# A helical minibinder for human myosin regulatory light chain 12A

The binder covered a long surface of human myosin regulatory light chain 12A, where hydrophobic patches on helices and loops were bordered by a basic N-terminal segment and, farther along the chain, a run of glutamates. The binder itself consisted of two helices joined by a short loop.

Target sequence: MSSKRTKTKTKKRPQRATSNVFAMFDQSQIQEFKEAFNMIDQNRDGFIDKEDLHDMLASLGKNPTDEYLDAMMNEAPGPINFTMFLTMFGEKLNGTDPEDVIRNAFACFDEEATGTIQEDYLRELLTTMGDRFTDEEVDELYREAPIDKKGNFNYIEFTRILKHGAKDKDD

Starting binder sequence: PSPRERRRRERLYEKLMAKVKEEVSEVFEEQFEKVVEIAREGGGSTPEEIRRLRRVFEAQRRAVHDELDREVERAFAQ

A model of the two together, with the target as the first chain:
Amino acid sequence: MSSKRTKTKTKKRPQRATSNVFAMFDQSQIQEFKEAFNMIDQNRDGFIDKEDLHDMLASLGKNPTDEYLDAMMNEAPGPINFTMFLTMFGEKLNGTDPEDVIRNAFACFDEEATGTIQEDYLRELLTTMGDRFTDEEVDELYREAPIDKKGNFNYIEFTRILKHGAKDKDD
Amino acid sequence: PSPRERRRRERLYEKLMAKVKEEVSEVFEEQFEKVVEIAREGGGSTPEEIRRLRRVFEAQRRAVHDELDREVERAFAQ
Repeated sequence: MSSKRTKTKTKKRPQRATSNVFAMFDQSQIQEFKEAFNMIDQNRDGFIDKEDLHDMLASLGKNPTDEYLDAMMNEAPGPINFTMFLTMFGEKLNGTDPEDVIRNAFACFDEEATGTIQEDYLRELLTTMGDRFTDEEVDELYREAPIDKKGNFNYIEFTRILKHGAKDKDD
Repeated sequence: PSPRERRRRERLYEKLMAKVKEEVSEVFEEQFEKVVEIAREGGGSTPEEIRRLRRVFEAQRRAVHDELDREVERAFAQ
């Protein structure tokens, strides 16, 4: 039984930003990789060799050494297809940003990088999944938290308060 | 603020950060599912390859969660 168009009742979940600081790949980058892979693999069954790997990495602004390419090719459990390329490339990423990880987590919800999260959006995030806040708990949070003149949560200031306290200006 | 007021605020912030960690997990899962969809459109991905790709996403998610935990612990130890 395939799914039907019967989901006319709205679920009040705010849309999450489509890009984020923690994404290993953003959507446009994945699309670029796929297009590059397909151009290189015109006459192959979805596999690339060492020279192809070099060309893909070079198109991304990297200058890999033969030793690096050999290591990647030797780590592969077989011929490299697109899925394996993404896996191996992802394993090489050092994805943790040790500075301001709290700020970066909130930035996932601030696509325009304003430094704030709109009240309605944050409330919906807090009240809809997992260990939910009640609306009363959200109200209490908003009394305690740094809220700007428009009523939006200032996560830049919140991060500062958590790390240094409200009156600490030395950092 | 009184010690009780400070402790109540800290618990509320802990709950907020736990919620933020849940949302970060959803971001990683959504990205993983989108990447798998793109990979399978071309065909040829084995279940083993998909499992290895998932482990990379899980490792990154874990690293972010661990760093968030360390920052929160540091903030409340003051």

All structures were predicted, and all changes in binding were computed from them rather than measured. Each round made substitutions in the current lead, initially the starting binder, and was compared with it.

## 1. Positions 19 and 23

Arginine in place of Lys19, with glutamine in place of Glu23, left predicted affinity about the same. Arg19 kept the lysine's contact with target Leu126 and its hydrogen bond to the Met129 backbone, adding another to the Leu125 backbone. Gln23 gave up salt bridges to target Arg13 and Arg16 but bonded to the Cys108 backbone. Gains and losses may have cancelled, and neither substitution was kept.

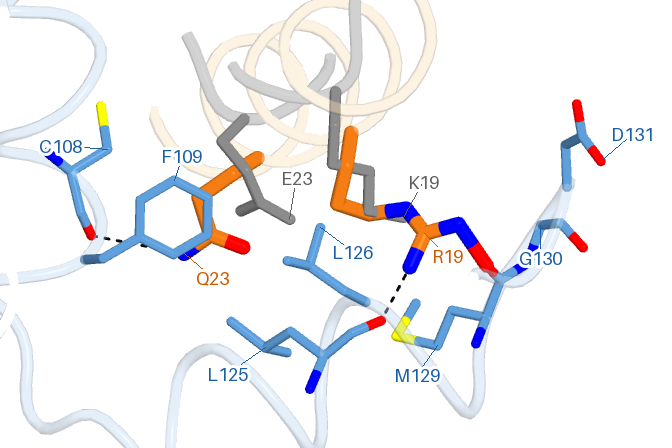
Arginine in place of Lys19 and glutamine in place of Glu23 near target Cys108, Leu125 and Met129, with old side chains gray, new ones orange and target residues blue. These views use one predicted model apiece and draw its polar contacts as dashes; some don't hold up in repeat predictions, and the text doesn't count them.

## 2. Positions 45, 60 and 71

With valine in place of Ser45, glycine in place of Gln60 and aspartate in place of Glu71, the design came out far behind in the prediction. The original residues had met target Thr83, Met24 and Ile102, respectively. The variant could not be placed reliably on the target, so its contacts were unknown. Glycine may have destabilized the second helix, but no single substitution could be blamed, and all were dropped.

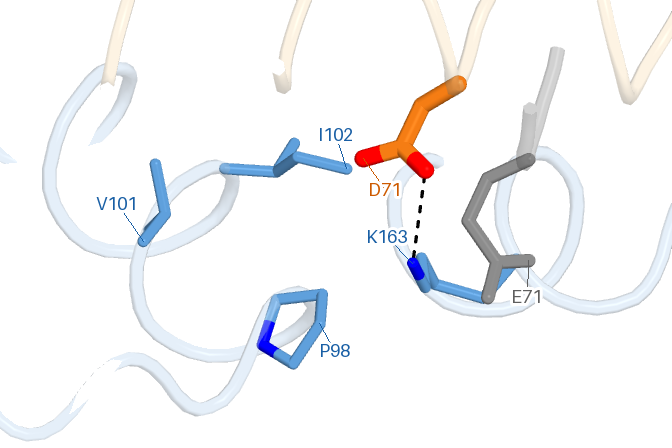
Aspartate in place of Glu71, near target Pro98, Val101, Ile102 and Lys163.

## 3. Positions 16, 38 and 75

A variant with tryptophan in place of Leu16, leucine in place of Ile38 and methionine in place of Ala75 underperformed in silico and was set aside. Trp16 occupied the leucine's pocket among target Phe106, Leu126, Leu141 and Phe158, also reaching Phe153. Leu38 stayed against target Ile30, and Met75 against Leu162. Binder Tyr13 lost its contact with target Phe158, which suggested crowding by the indole ring, although the tryptophan was not tested alone.

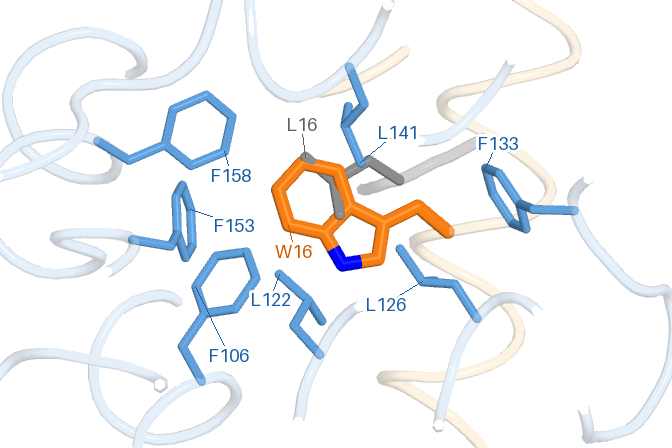
Tryptophan in place of Leu16, among target Phe106, Leu126, Leu141, Phe153 and Phe158.

## 4. Position 34

Glutamate in place of Lys34 was expected to reduce affinity. The binder's lysine had rested against target Gln27, whereas the glutamate hydrogen-bonded to it. Farther away, binder Leu16 lost contact with target Phe158. The local contacts did not explain the outcome, and the lysine stayed.

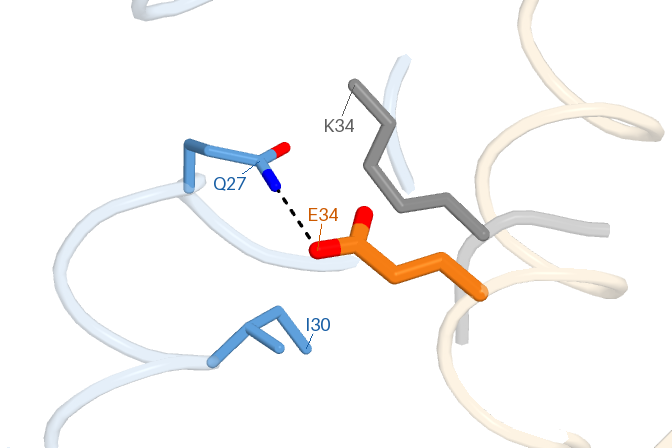
Glutamate in place of binder Lys34, beside target Gln27 and Ile30.

## 5. Positions 18, 42 and 45

Serine in place of Ala18, valine in place of Gly42 and proline in place of Ser45 had a slightly positive predicted effect. At the end of the first helix, Gly42 had only grazed target Lys34, while valine lay against both Lys34 and Phe82. In the loop, Pro45 exchanged a hydrogen bond to target Thr83 for nonpolar contact. Position 18 had no consistent partner before or after. Extra burial near the turn plausibly helped, and this variant became the current lead.

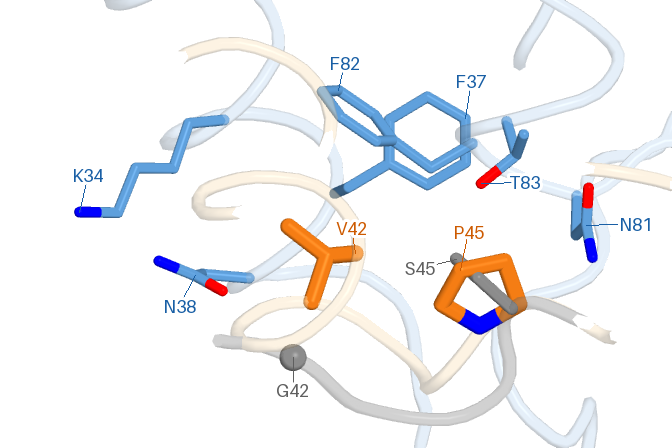
Valine in place of Gly42 and proline in place of Ser45, near target Lys34, Phe82 and Thr83.

## 6. Positions 42 and 49

With tyrosine in place of both Val42 and Glu49, predicted affinity decreased sharply. Tyr42 extended to target Phe37, Asn38 and Arg44, while Tyr49 lost the glutamate's hydrogen bond to target Asn81 and leaned on Met84. Binder Ile38, Ala39 and Leu53 lost their respective contacts with target Ile30, Phe82 and Leu86. The rings may have wedged this end of the interface apart, and neither was retained.

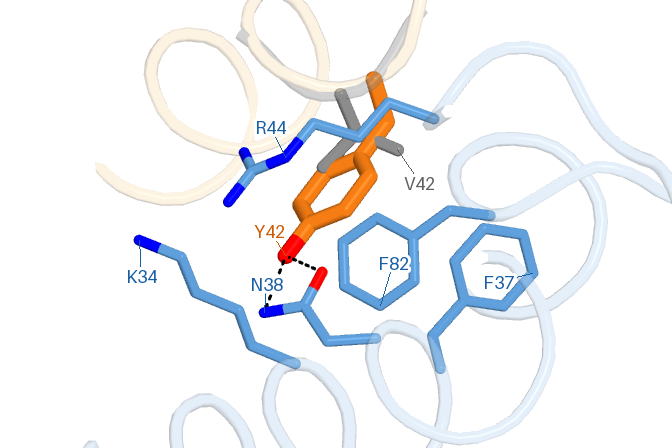
Tyrosine in place of Val42, near target Phe37, Asn38, Arg44 and Phe82.

## 7. Position 19

Isoleucine in place of Lys19 came out slightly ahead in the prediction. The hydrogen bond to the target's Met129 backbone disappeared, but the branched side chain nestled among target Leu126, Met129 and Phe133. This largely nonpolar patch probably suited a hydrocarbon better than a charged amine. The variant became the current lead.

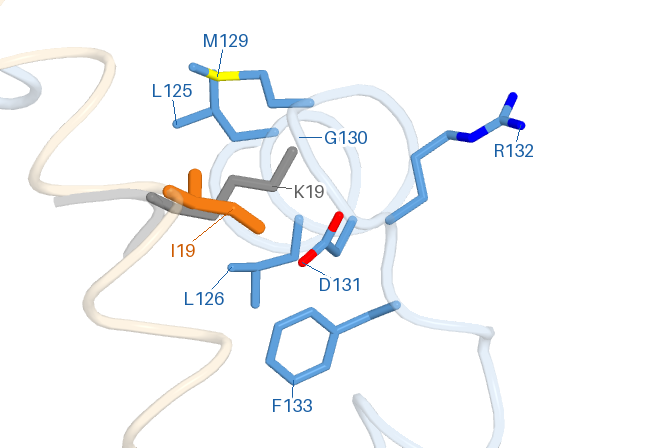
Isoleucine in place of Lys19, near target Leu126, Met129 and Phe133.

## 8. Positions 12 and 27

The predicted effect of lysine in place of Leu12 and tryptophan in place of Val27 was negative. Lys12 kept the leucine's contact with target Phe133 and formed salt bridges to Glu140 and Glu144, but binder Arg9 lost its own bridge to Glu144. Trp27 left target Arg16 and reached Phe22 and Phe25. Competition for the glutamates or the ring's bulk could have been responsible, and the pair was discarded.

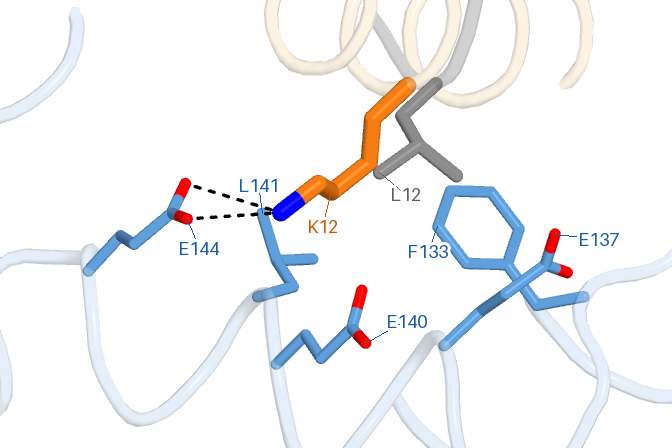
Lysine in place of Leu12, near target Phe133, Glu140 and Glu144.

## 9. Positions 23, 34 and 52

Arginine in place of Glu23, glutamine in place of Lys34 and leucine in place of Arg52 came out about level in the prediction. Arg23 bonded to the target's Cys108 backbone but brought positive charge near target Lys12 and Arg16. Gln34 hydrogen-bonded to target Gln15, and Leu52 touched target Met84 while giving up the salt bridge to Glu91. The new contacts perhaps offset the poorer charge pairing. The current lead stood.

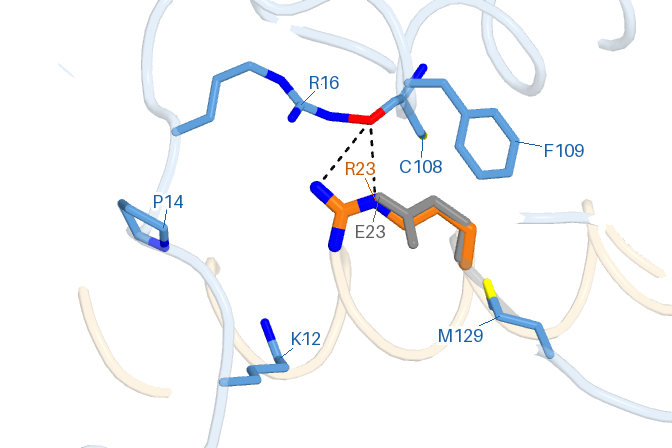
Arginine in place of Glu23, near target Lys12, Arg16, Cys108 and Phe109.

## 10. Position 42

Leucine in place of Val42 decreased predicted affinity. It kept the valine's contacts with target Lys34, Phe37 and Phe82 and added Asn38, yet binder Ile38 lost touch with target Ile30. The same loss had accompanied Tyr42, suggesting that larger side chains here displaced neighboring packing. Valine remained.

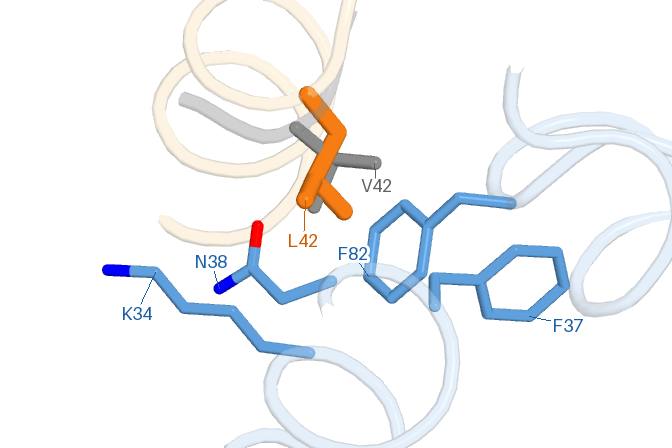
Leucine in place of Val42, beside target Lys34, Phe37, Asn38 and Phe82.

## 11. Positions 30 and 31

Glutamine in place of Glu30 and tyrosine in place of Gln31 made little difference in silico. Gln30 traded a salt bridge with target Arg16 for hydrogen bonds to Gln15 and the Arg16 backbone. Tyr31 spread over target Asn20, Ala23, Asp26 and Gln27. Binder Glu23 also lost its bridge to Arg16, so broader coverage may merely have compensated for lost ion pairs. Neither substitution was carried forward.

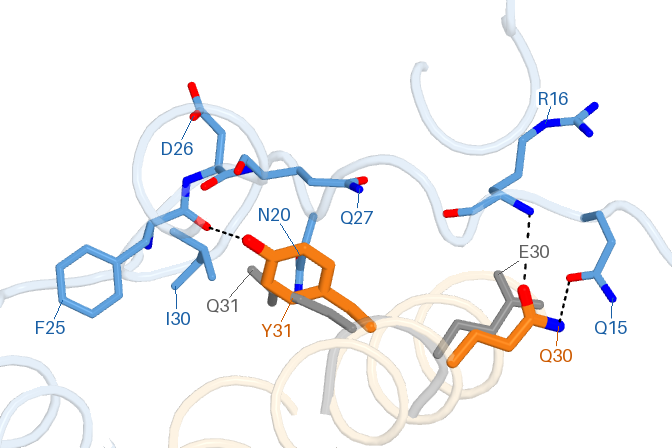
Tyrosine in place of Gln31 and glutamine in place of Glu30, near target Gln15, Arg16, Asn20 and Phe25.

## 12. Positions 19 and 31

Valine in place of Ile19, together with aspartate in place of Gln31, outperformed the current lead in silico. Val19 stayed on target Leu126 and Met129 and touched Leu125 instead of Phe133, which binder Leu16 now reached. Asp31 lay against target Ala23 and bonded to the Met24 backbone, replacing bonds to Asn20 and the Phe25 backbone. Binder Ser18 gained a hydrogen bond to the target's Asp131 backbone. Shorter side chains may have let the helix settle more snugly, though their contributions were not separated. Both were carried forward.

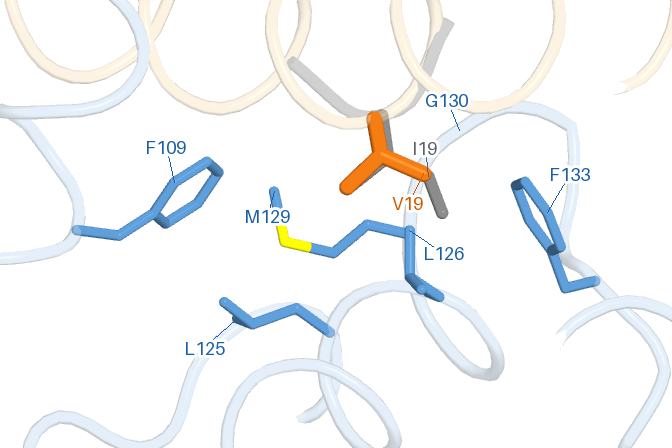
Valine in place of Ile19, near target Leu125, Leu126, Met129 and Phe133.

## 13. Positions 26 and 53

The predicted effect of tryptophan in place of Glu26 and tyrosine in place of Leu53 was roughly neutral. Trp26 exchanged a salt bridge with target Lys7 for contact with Lys9, Thr10 and Arg13. Tyr53 kept target Leu86 and Thr87 and added Thr83. Binder Glu30 and Asp31 lost polar contacts, possibly cancelling any benefit, and the current lead was unchanged.

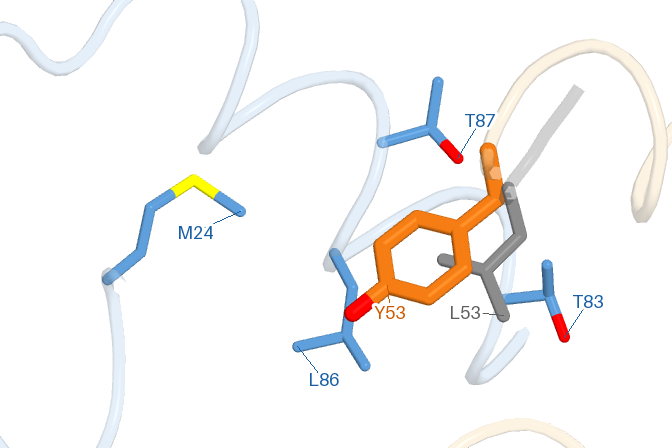
Tyrosine in place of Leu53, near target Thr83, Leu86 and Thr87.

## 14. Position 15

Asparagine in place of Lys15 was expected to leave affinity much as it was. It still touched target Asp131 and Phe133 but lacked the lysine's salt bridge to Glu137 and hydrogen bond to the Arg132 backbone. Those bonds may have contributed little, or new ones from binder Tyr13 and Ser18 may have compensated. Lysine was kept.

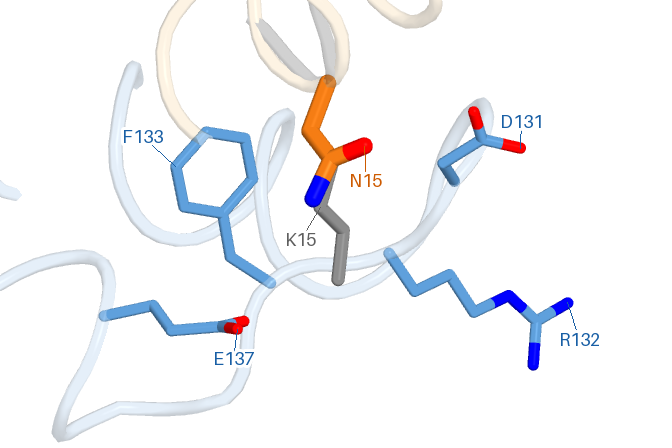
Asparagine in place of Lys15, near target Asp131, Arg132, Phe133 and Glu137.

## The resulting design

The best design came from round 12 and finished far ahead of the start in the prediction. It carried Ser18, Val19, Asp31, Val42 and Pro45.

Final binder sequence: PSPRERRRRERLYEKLMSVVKEEVSEVFEEDFEKVVEIAREVGGPTPEEIRRLRRVFEAQRRAVHDELDREVERAFAQ

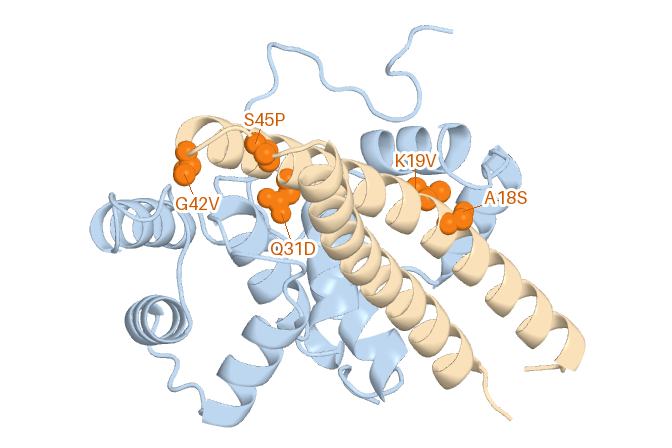
The final complex, with the target pale blue, the binder pale orange and side chains that differ from the start as orange spheres.

## What the predictions favored

The modelled interface rested on a hydrophobic face. Binder Leu12, Tyr13, Leu16 and Val20 covered the region around target Phe106, Phe133 and Phe158, while binder Phe28, Val56, Phe57 and Val64 met target Phe22 or Met24. Around that face, binder Arg8, Arg9 and Lys15 paired with target glutamates, and binder Glu23 and Glu30 with target Arg16, although several such pairs could be traded without predicted cost.

The predictions favored compact, branched hydrophobic residues at binder positions 19 and 42 and, in combination with other substitutions, aspartate at 31 and proline at 45. They disfavored glutamate at 34 and the side chains larger than valine tried at 42. Grouped substitutions gave weaker grounds to avoid lysine at 12, tryptophan at 16 or 27, tyrosine at 49 and glycine at 60. Overall, they favored side chains that fitted alongside their neighbors over ones that simply reached more of the target.